One phenylalanine, brought in from far along the chain, sits among the leucines and valines of this site on yeast Trafficking protein particle complex subunit 6B. Around that greasy, mostly helical surface lie polar and charged side chains and a loop near the N-terminus.

Target sequence: MEVSASALDYLLIEAVPVARDVIEQLGIEDQDEAHHRIELYGYQVGKGLAQVFTRSRPRMVQQLEIIKFVCKNLWEVLYKKQMDNLKTNHRDTYVLVDHNFEFCRRMGTSLPPQATAELAYPYLCFPAGIIRGFLHAMGLSSTVTVEAPELPMVTFNVRIE

Starting design, a 63-residue minibinder: MEEEEDEQVEKVFRKILEKYGVKSLEELKEMLNKNEFDELEKVFLEALFDVYDELQEGRRRRR

Predicted structure:
Amino acid sequence: MEVSASALDYLLIEAVPVARDVIEQLGIEDQDEAHHRIELYGYQVGKGLAQVFTRSRPRMVQQLEIIKFVCKNLWEVLYKKQMDNLKTNHRDTYVLVDHNFEFCRRMGTSLPPQATAELAYPYLCFPAGIIRGFLHAMGLSSTVTVEAPELPMVTFNVRIE
Amino acid sequence: MEEEEDEQVEKVFRKILEKYGVKSLEELKEMLNKNEFDELEKVFLEALFDVYDELQEGRRRRR
């Protein structure tokens, strides 16, 4: 089933700002708590996406197959490209790299790299949550962390538990 | 205080409501329940309502 690109793109653009505004209306001033809630929103989205993608496809059971699906098929639907690099210890650790993450392309600033990454981090919690939720729905419990020391390059560190 | 928070919440969702041509979250939820969205839109909107429900829950706790 094909998805309207403009409708999905609109929701991807507005969903994180809406989630941030809702969190602020809840009176949450702790940045770690705010980031956690954004990640949880992404987690719920990721679980739902897994249901959509698995209804019309053969079931994936191998861990590497599922991670490759995230890097290729899931990423293509969400961000219009595949991830650029996948590194793994072939057991439980995967490093997924997007050299030019779409939402960070236009975040060029004169700020130092650490300060720029701090500005981007809330927006990166959402795709990190999507990955974790997607993996969970596929039977893989994971920890996903995100790094962006030199935007627009973004790195997701996935540890399967 | 509650009226001000409701107005601010409505403003947060306003762009989404305008996108789908509805005037309230109840109308948008009704469209969702009638399965009038494609499956990916449905995933995002259902998760968005979860965020909204958390806001309403937080308001009740503060009372």

All structures and binding effects here are computed predictions, not measurements. The binder meets the target through its first and third helices. Mutations are always in the binder, and each mutant is compared with the template, meaning the best design so far.

## Mutant 1: positions 20 and 40

The mutations are tyrosine 20 to tryptophan and leucine 40 to valine. Tyr20 only grazes target Leu11, while Leu40 rests on target Val3, Leu8 and Val52. Here the pair keeps predicted binding about steady, and the template stays.

Trp20 reaches target Ala7 and Leu11, and Val40 trades target Val52 for Leu49. Both remain hydrophobic, which probably explains the tolerance.

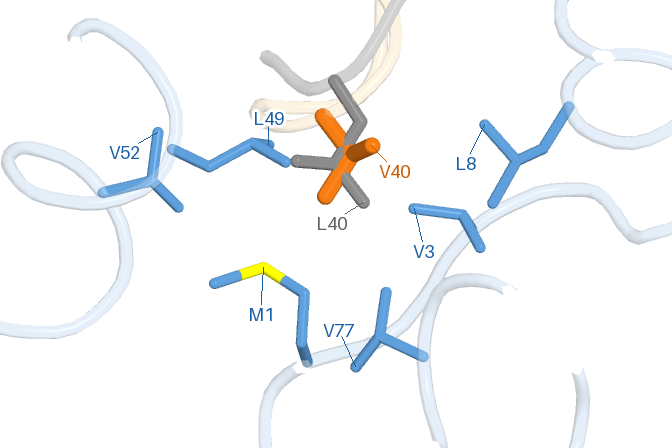
Leucine 40 to valine near target Val3, Leu8, Leu49 and Val52, with the old side chain gray, the new one orange and target residues blue. Throughout, dashed lines are the polar contacts of just the one model drawn; a bond that most other predictions lack is treated as absent in the text.

## Mutant 2: positions 47, 50, 54 and 55

This mutant combines alanine 47 to aspartate, aspartate 50 to asparagine, glutamate 54 to phenylalanine and leucine 55 to alanine. On the target, Ala47 touches Tyr41, Gln44 and Val45, Asp50 brushes Gln44, Glu54 pairs with Arg37, and Leu55 covers Val22, Gln25 and Leu26. The model says the set greatly weakens the interface.

No reliable pose emerges. Burying a charge, removing a salt bridge and shrinking a hydrophobic contact could each be responsible.

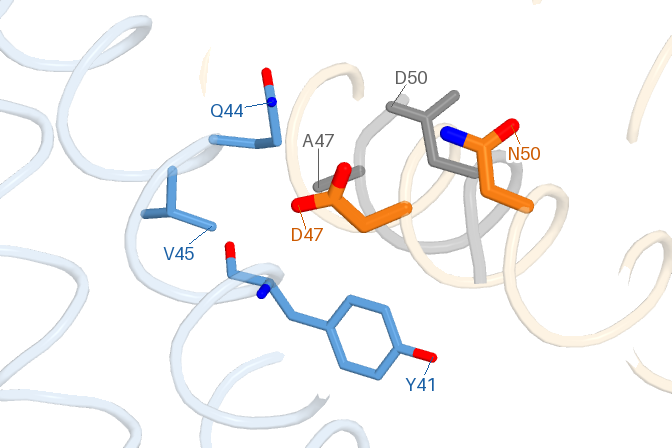
Alanine 47 to aspartate and aspartate 50 to asparagine, with target Tyr41, Gln44 and Val45.

## Mutant 3: positions 13, 16, 44 and 54

Next come phenylalanine 13 to tyrosine, isoleucine 16 to leucine, phenylalanine 44 to tyrosine and glutamate 54 to tyrosine. Phe13 lies on target Val18 and Val22, Ile16 skims target Tyr10, and Glu54 pairs with target Arg37. Phe44 fills a pocket of target Leu8, Leu11, Leu12, Val45 and Phe126, the phenylalanine mentioned above. The model's output is impaired binding.

The pose is uncertain, so I can only suspect that hydroxyls suit these oily surfaces poorly, or that the salt bridge is missed.

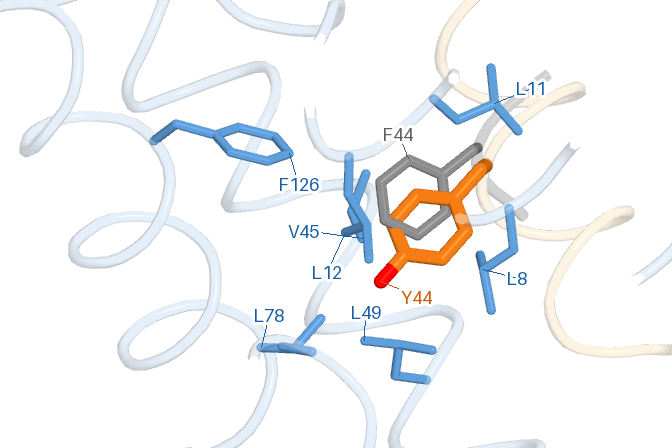
Phenylalanine 44 to tyrosine among target Leu8, Leu11, Leu12, Val45 and Phe126.

## Mutant 4: positions 44 and 51

Now take phenylalanine 44 to methionine and valine 51 to methionine. Phe44 occupies that pocket, and Val51 touches target Val22 and Tyr41. In the model, the pair seems strongly favorable to binding, and this becomes the template.

Met44 keeps the pocket contacts except target Phe126, while Met51 reaches target Ala19 and Tyr41. Binder Asp38 gains a hydrogen bond to target Ser4, and binder Leu45 meets target Leu11. Flexible methionines may seat the helix better, though their contributions can't be separated.

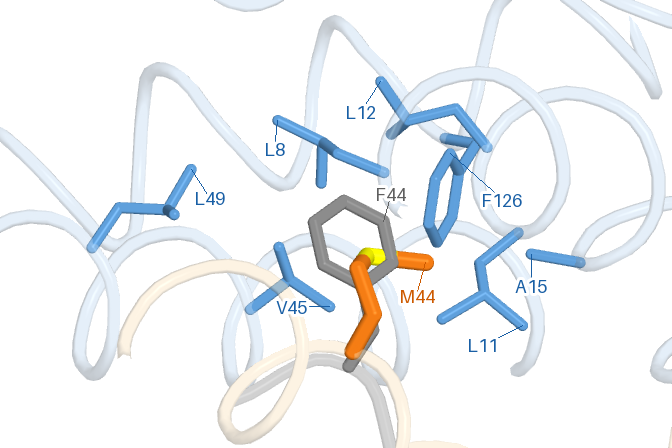
Phenylalanine 44 to methionine among target Leu8, Leu11, Leu12, Val45 and Phe126.

## Mutant 5: positions 8, 37 and 41

The mutations are glutamine 8 to lysine, phenylalanine 37 to isoleucine and glutamate 41 to aspartate. In this template only Glu41 has a steady contact, with target Ala7. For this trio, the model expects binding to fall sharply.

Lys8 pairs with target Asp21, Asp41 hydrogen bonds to the target's Leu8 backbone, and Ile37 makes no lasting contact. Those gains don't explain the drop, but binder Phe13 leaving target Val18 and Val22 might.

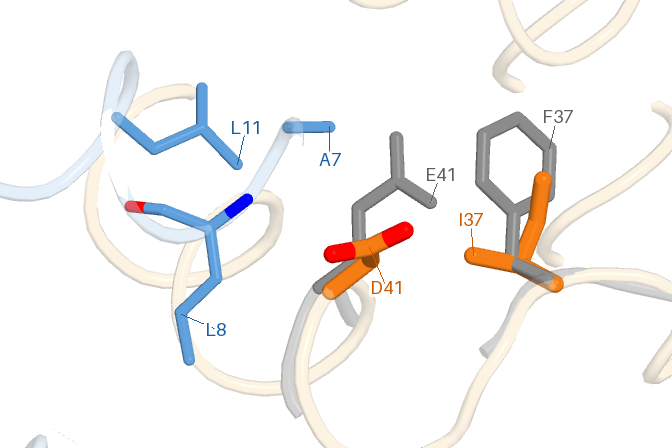
Glutamate 41 to aspartate and phenylalanine 37 to isoleucine, with target Ala7, Leu8 and Leu11.

## Mutant 6: positions 39 and 45

This one pairs glutamate 39 to leucine with leucine 45 to glutamate. Glu39 leans on target Val52 and forms a salt bridge with target Arg55, while Leu45 touches target Leu11. In this mutant, predicted recognition of the target is much poorer than in the template.

The model finds no dependable pose. Plausibly both swaps are mismatched, leaving an arginine without its partner and putting an acid beside a leucine.

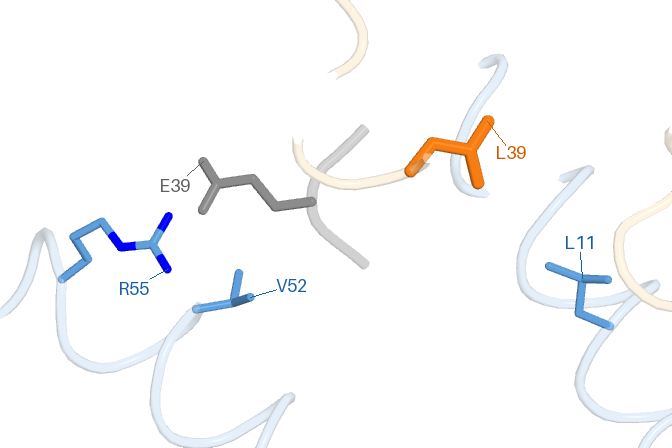
Glutamate 39 to leucine, laid onto the template's pose, with target Leu11, Val52 and Arg55.

## Mutant 7: positions 13 and 41

The pair is phenylalanine 13 to tyrosine and glutamate 41 to aspartate. Phe13 covers target Val18 and Val22, and Glu41 touches target Ala7. Here the mutations lower predicted binding substantially.

Asp41 adds target Leu11 and the Leu8 backbone bond, but Tyr13 hardly reaches target Val18, and binder Met44 loses target Leu8. As in mutant 3, tyrosine may fit the valine patch badly.

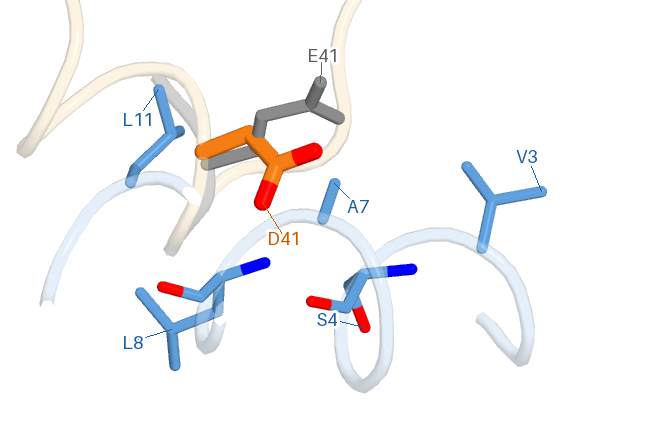
Glutamate 41 to aspartate near target Ser4, Ala7, Leu8 and Leu11.

## Mutant 8: positions 39, 41, 54 and 59

This set is glutamate 39 to methionine, glutamate 41 to alanine, glutamate 54 to glycine and arginine 59 to valine. On the target, Glu39 engages Val52 and Arg55, Glu41 touches Ala7, and Glu54 contacts Leu26, Arg37 and Tyr41. Arg59 has no steady partner. The model says the interface is much weaker.

Met39 keeps only target Val52, Ala41 makes glancing contact, and Gly54 holds nothing. Val59 finds target Leu26, which probably can't repay two lost salt bridges and a glycine loosening the helix.

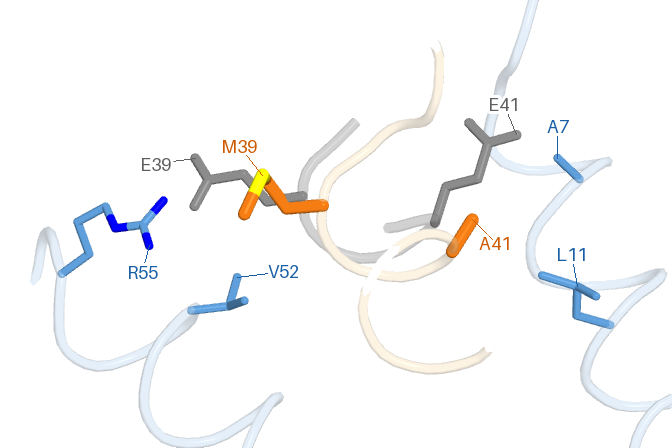
Glutamate 39 to methionine and glutamate 41 to alanine, with target Ala7, Leu11, Val52 and Arg55.

## Mutant 9: positions 8, 32, 41 and 50

The mutations are glutamine 8 to lysine, leucine 32 to valine, glutamate 41 to aspartate and aspartate 50 to threonine. Only Glu41 steadily touches the target, at Ala7. The model's output is improved binding, so all four enter the template.

Asp41 hydrogen bonds to target Ser6 and the backbone of Ala7 and Leu8, as a short acid can at the start of a helix. Thr50 bonds to target Gln44, Lys8 rests on target Gln25, and Val32 stays clear. Binder Met44 also reaches target Phe126. Since Asp41 appears in mutants 5 and 7 too, and Lys8 in mutant 5, any benefit from them apparently depends on context.

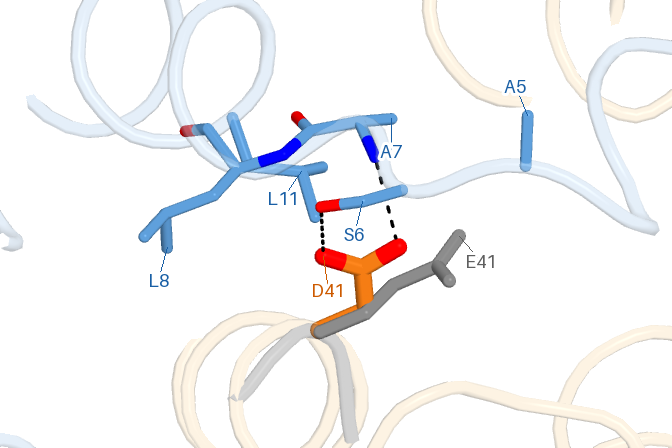
Glutamate 41 to aspartate beside target Ser6, Ala7, Leu8 and Leu11.

## Mutant 10: positions 15, 20 and 43

Consider lysine 15 to isoleucine, tyrosine 20 to leucine and valine 43 to glutamate. Lys15 makes a backbone hydrogen bond with target Tyr10, Tyr20 brushes target Ala7 and Leu11, and Val43 sits on target Val45, Gly48 and Leu49. In the model, the trio seems unfavorable to binding.

Ile15 touches target Glu14 instead, Leu20 remains marginal, and Glu43 loses target Val45. A carboxylate against this nonpolar stretch is a likely cost.

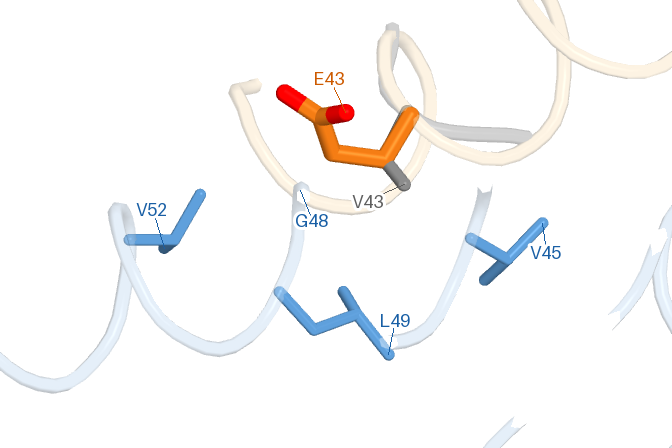
Valine 43 to glutamate against target Val45, Gly48, Leu49 and Val52.

## Mutant 11: positions 12, 20, 39 and 43

This mutant carries valine 12 to isoleucine, tyrosine 20 to asparagine, glutamate 39 to lysine and valine 43 to isoleucine. On the target, Val12 touches Asp21, Tyr20 skims Ala7 and Leu11, Glu39 engages Val52 and Arg55, and Val43 covers Val45, Gly48 and Leu49. For these four, the model expects binding to fall steeply.

Ile12 moves to target Val18, Asn20 loses contact, and Ile43 adds target Val52. Lys39 puts a positive charge beside target Arg55, making repulsion my main suspect.

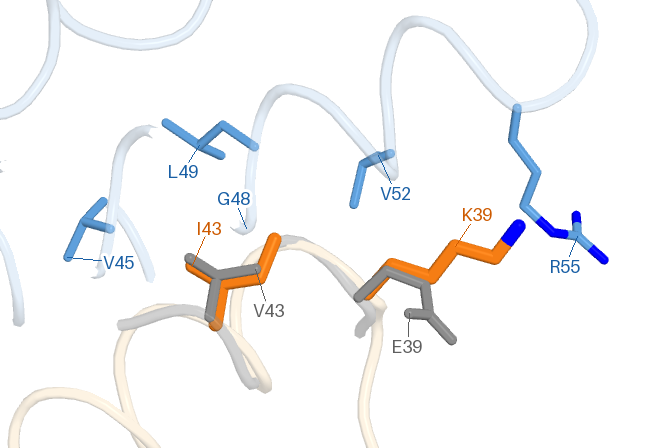
Valine 43 to isoleucine and glutamate 39 to lysine, with target Val45, Gly48, Leu49, Val52 and Arg55.

## Mutant 12: positions 8, 15, 36 and 48

The mutations are lysine 8 to asparagine, lysine 15 to phenylalanine, glutamate 36 to tyrosine and leucine 48 to glutamate. Lys8 touches target Gln25, Lys15 bonds to target Tyr10, Leu48 meets target Val18, and Glu36 has no steady partner. Predicted recognition in this mutant is far poorer than in the template.

Asn8 bonds to target Asp21 and touches Pro17 and Val18, Phe15 lies on target Tyr10, and Tyr36 stays free. Glu48 ends up against target Leu11, and binder Phe13 leaves both target valines. Disrupted hydrophobic packing probably outweighs the new bonds.

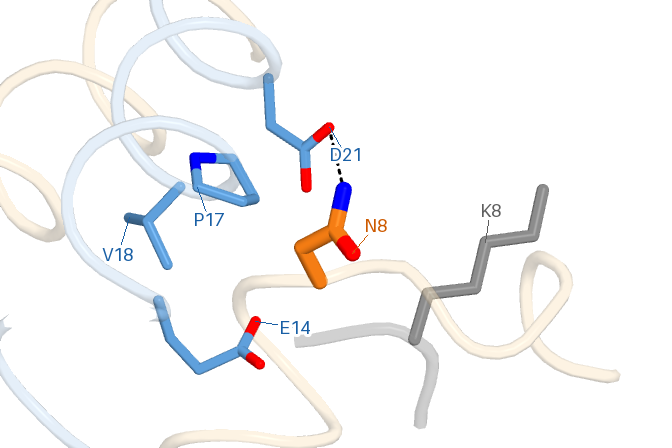
Lysine 8 to asparagine near target Glu14, Pro17, Val18 and Asp21, with the old binder laid onto the new pose.

## Mutant 13: positions 12 and 44

Next are valine 12 to arginine and methionine 44 to valine. Val12 touches target Asp21, and Met44 contacts target Leu11, Leu12, Val45 and Phe126. Here predicted binding stays roughly level, and the template is kept.

Arg12 forms salt bridges with target Glu14 and Asp21, while the shorter Val44 reaches only the two leucines. A gain and a loss may be cancelling.

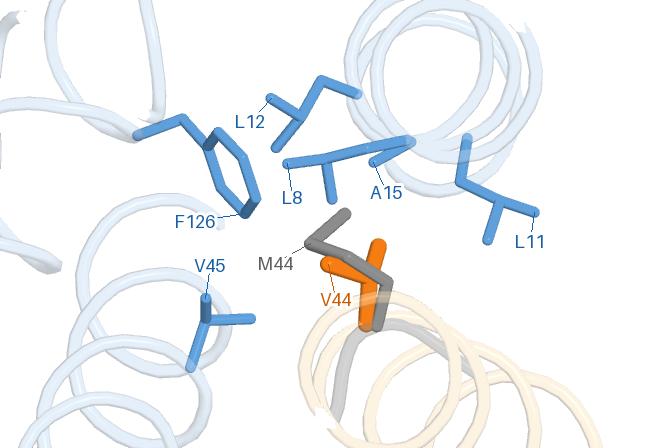
Methionine 44 to valine among target Leu11, Leu12, Val45 and Phe126.

## Mutant 14: positions 16, 41 and 43

This trio is isoleucine 16 to methionine, aspartate 41 to tyrosine and valine 43 to isoleucine. Ile16 touches target Tyr10, Asp41 bonds to target Ser6, Ala7 and Leu8, and Val43 covers target Val45, Gly48 and Leu49. The model says the interface weakens greatly.

There is no trustworthy pose to inspect. A bulky tyrosine is unlikely to reproduce the aspartate's bonds, though Ile43 may also crowd the target.

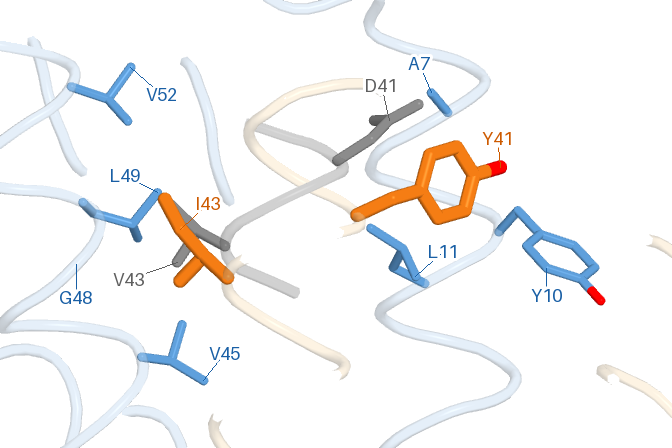
Aspartate 41 to tyrosine and valine 43 to isoleucine, with target Ala7, Leu11, Val45, Gly48 and Leu49.

## Mutant 15: positions 8, 45 and 55

Take lysine 8 to leucine, leucine 45 to valine and leucine 55 to glutamine. On the target, Lys8 touches Gln25, Leu45 meets Leu11, and Leu55 spans Val22, Gln25 and Leu26. The model returns impaired binding.

Leu8 settles on target Pro17, Val18 and Asp21, but Val45 scarcely reaches target Leu11 and Gln55 loses target Leu26. Binder Phe13 also leaves its valines, so thinner hydrophobic packing is the likely cause.

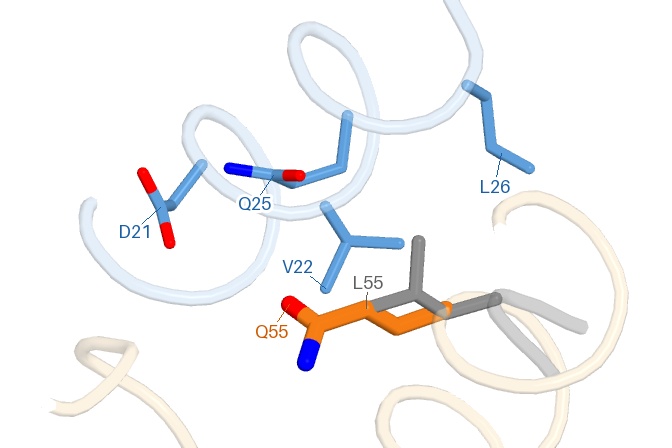
Leucine 55 to glutamine near target Val22, Gln25 and Leu26.

## Mutant 16: positions 13, 46 and 55

The mutations are phenylalanine 13 to leucine, glutamate 46 to glycine and leucine 55 to lysine. Phe13 covers target Val18 and Val22, Glu46 makes a backbone hydrogen bond with target Gln44, and Leu55 spans target Val22, Gln25 and Leu26. In the model, they seem strongly unfavorable to binding.

The pose shifts. Gly46 keeps its bond, but Leu13 loses steady contact and Lys55 retains only target Gln25. Weakening both helices' grip around target Val22 probably lets the binder slide.

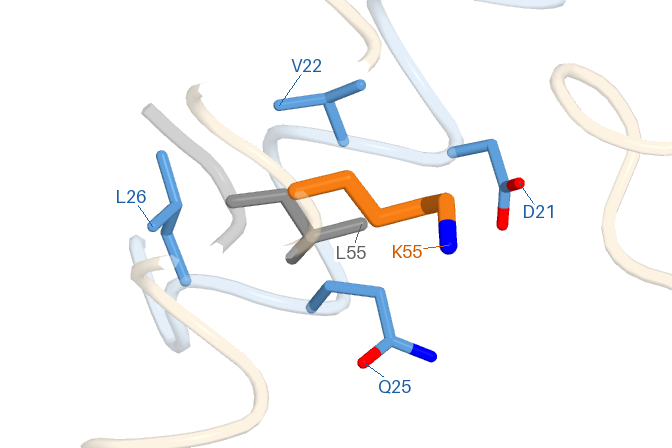
Leucine 55 to lysine near target Val22, Gln25 and Leu26.

## Mutant 17: positions 2, 12 and 37

This mutant has glutamate 2 to histidine, valine 12 to arginine and phenylalanine 37 to isoleucine. Only Val12 steadily touches the target, at Asp21. For these, the model expects binding to rise, and they join the template.

Arg12 bridges target Glu14 and Asp21 while lying across Pro17 and Val18, and binder Lys8 now pairs with target Asp21 and Glu24. His2 stays free, and Ile37 just brushes target Val3 and Ser4. Charge matching, this time with Met44 retained, is a plausible explanation, although the arginine is never tested alone.

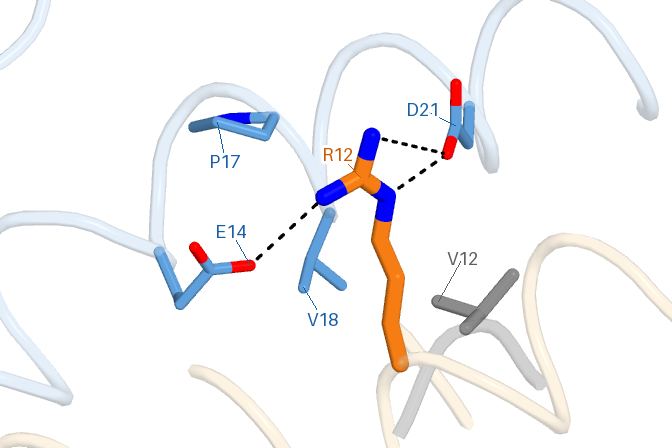
Valine 12 to arginine near target Glu14, Pro17, Val18 and Asp21, with the old binder laid onto the new pose.

## Mutant 18: positions 15, 36 and 51

The mutations are lysine 15 to phenylalanine, glutamate 36 to histidine and methionine 51 to valine. Lys15 grazes target Tyr10, Glu36 shares a backbone hydrogen bond with target Ser4, and Met51 contacts target Val18, Ala19 and Tyr41. Predicted recognition in this mutant is poorer than in the template.

Phe15 stays marginal and His36 loses the backbone bond. Val51 trades target Val18 and Ala19 for Val22, and binder Glu54 loses target Tyr41. Methionine's reach may matter, consistent with mutant 4.

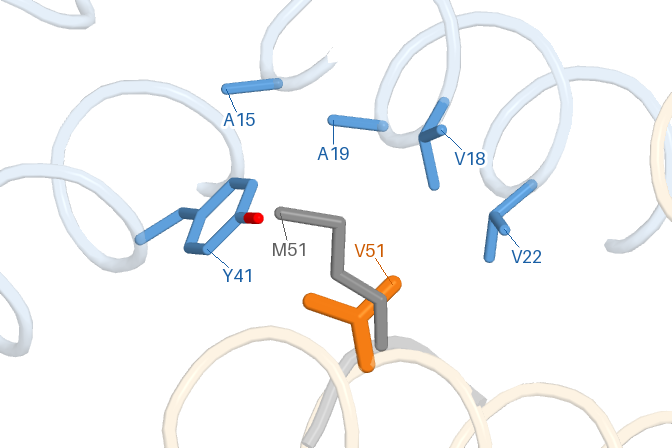
Methionine 51 to valine among target Val18, Ala19, Val22 and Tyr41.

## What the target wants

The best design is mutant 17, which also carries the mutations of mutants 4 and 9. It has a confidently modelled interface and is predicted to bind far better than the starting design.

Final sequence: MHEEEDEKVEKRFRKILEKYGVKSLEELKEMVNKNEIDELDKVMLEALFTMYDELQEGRRRRR

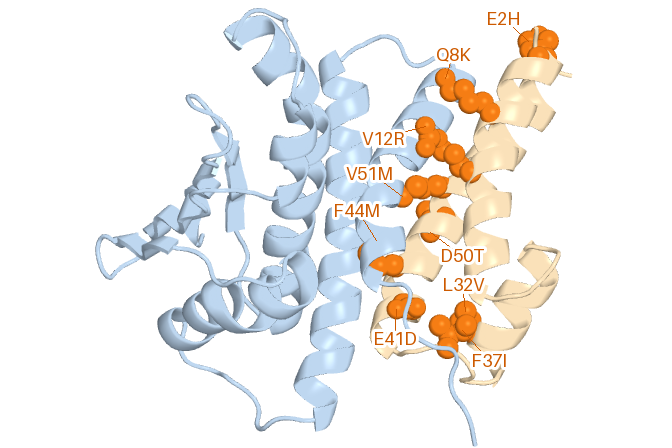
The whole final complex, with the target pale blue, the binder pale orange and side chains that differ from the start as orange spheres.

The predictions favor a hydrophobic face on the binder's third helix, with Met44 in the target's Phe126 pocket and Met51 reaching target Ala19 and Tyr41. Around them, they favor Val43 against target Gly48, leucines at 45, 48 and 55, and the first helix's Phe13 on target Val18. Position 40 appears to accept leucine or valine.

At the rim, they favor matched charges: binder Glu39 and Glu54 facing target Arg55 and Arg37, and binder Lys8 and Arg12 facing target Glu14, Asp21 and Glu24. Short polar side chains supply hydrogen bonds, from binder Asp41 to target Ser6 and the adjoining backbone, and from binder Thr50 to target Gln44.

They disfavor acids at binder positions 43, 45, 47 and 48, replacing Phe13 or Leu55, and giving up Glu39 or Glu54. Every mutant changes several residues, so these preferences are inferences, firmest where different substitutions at one position agree.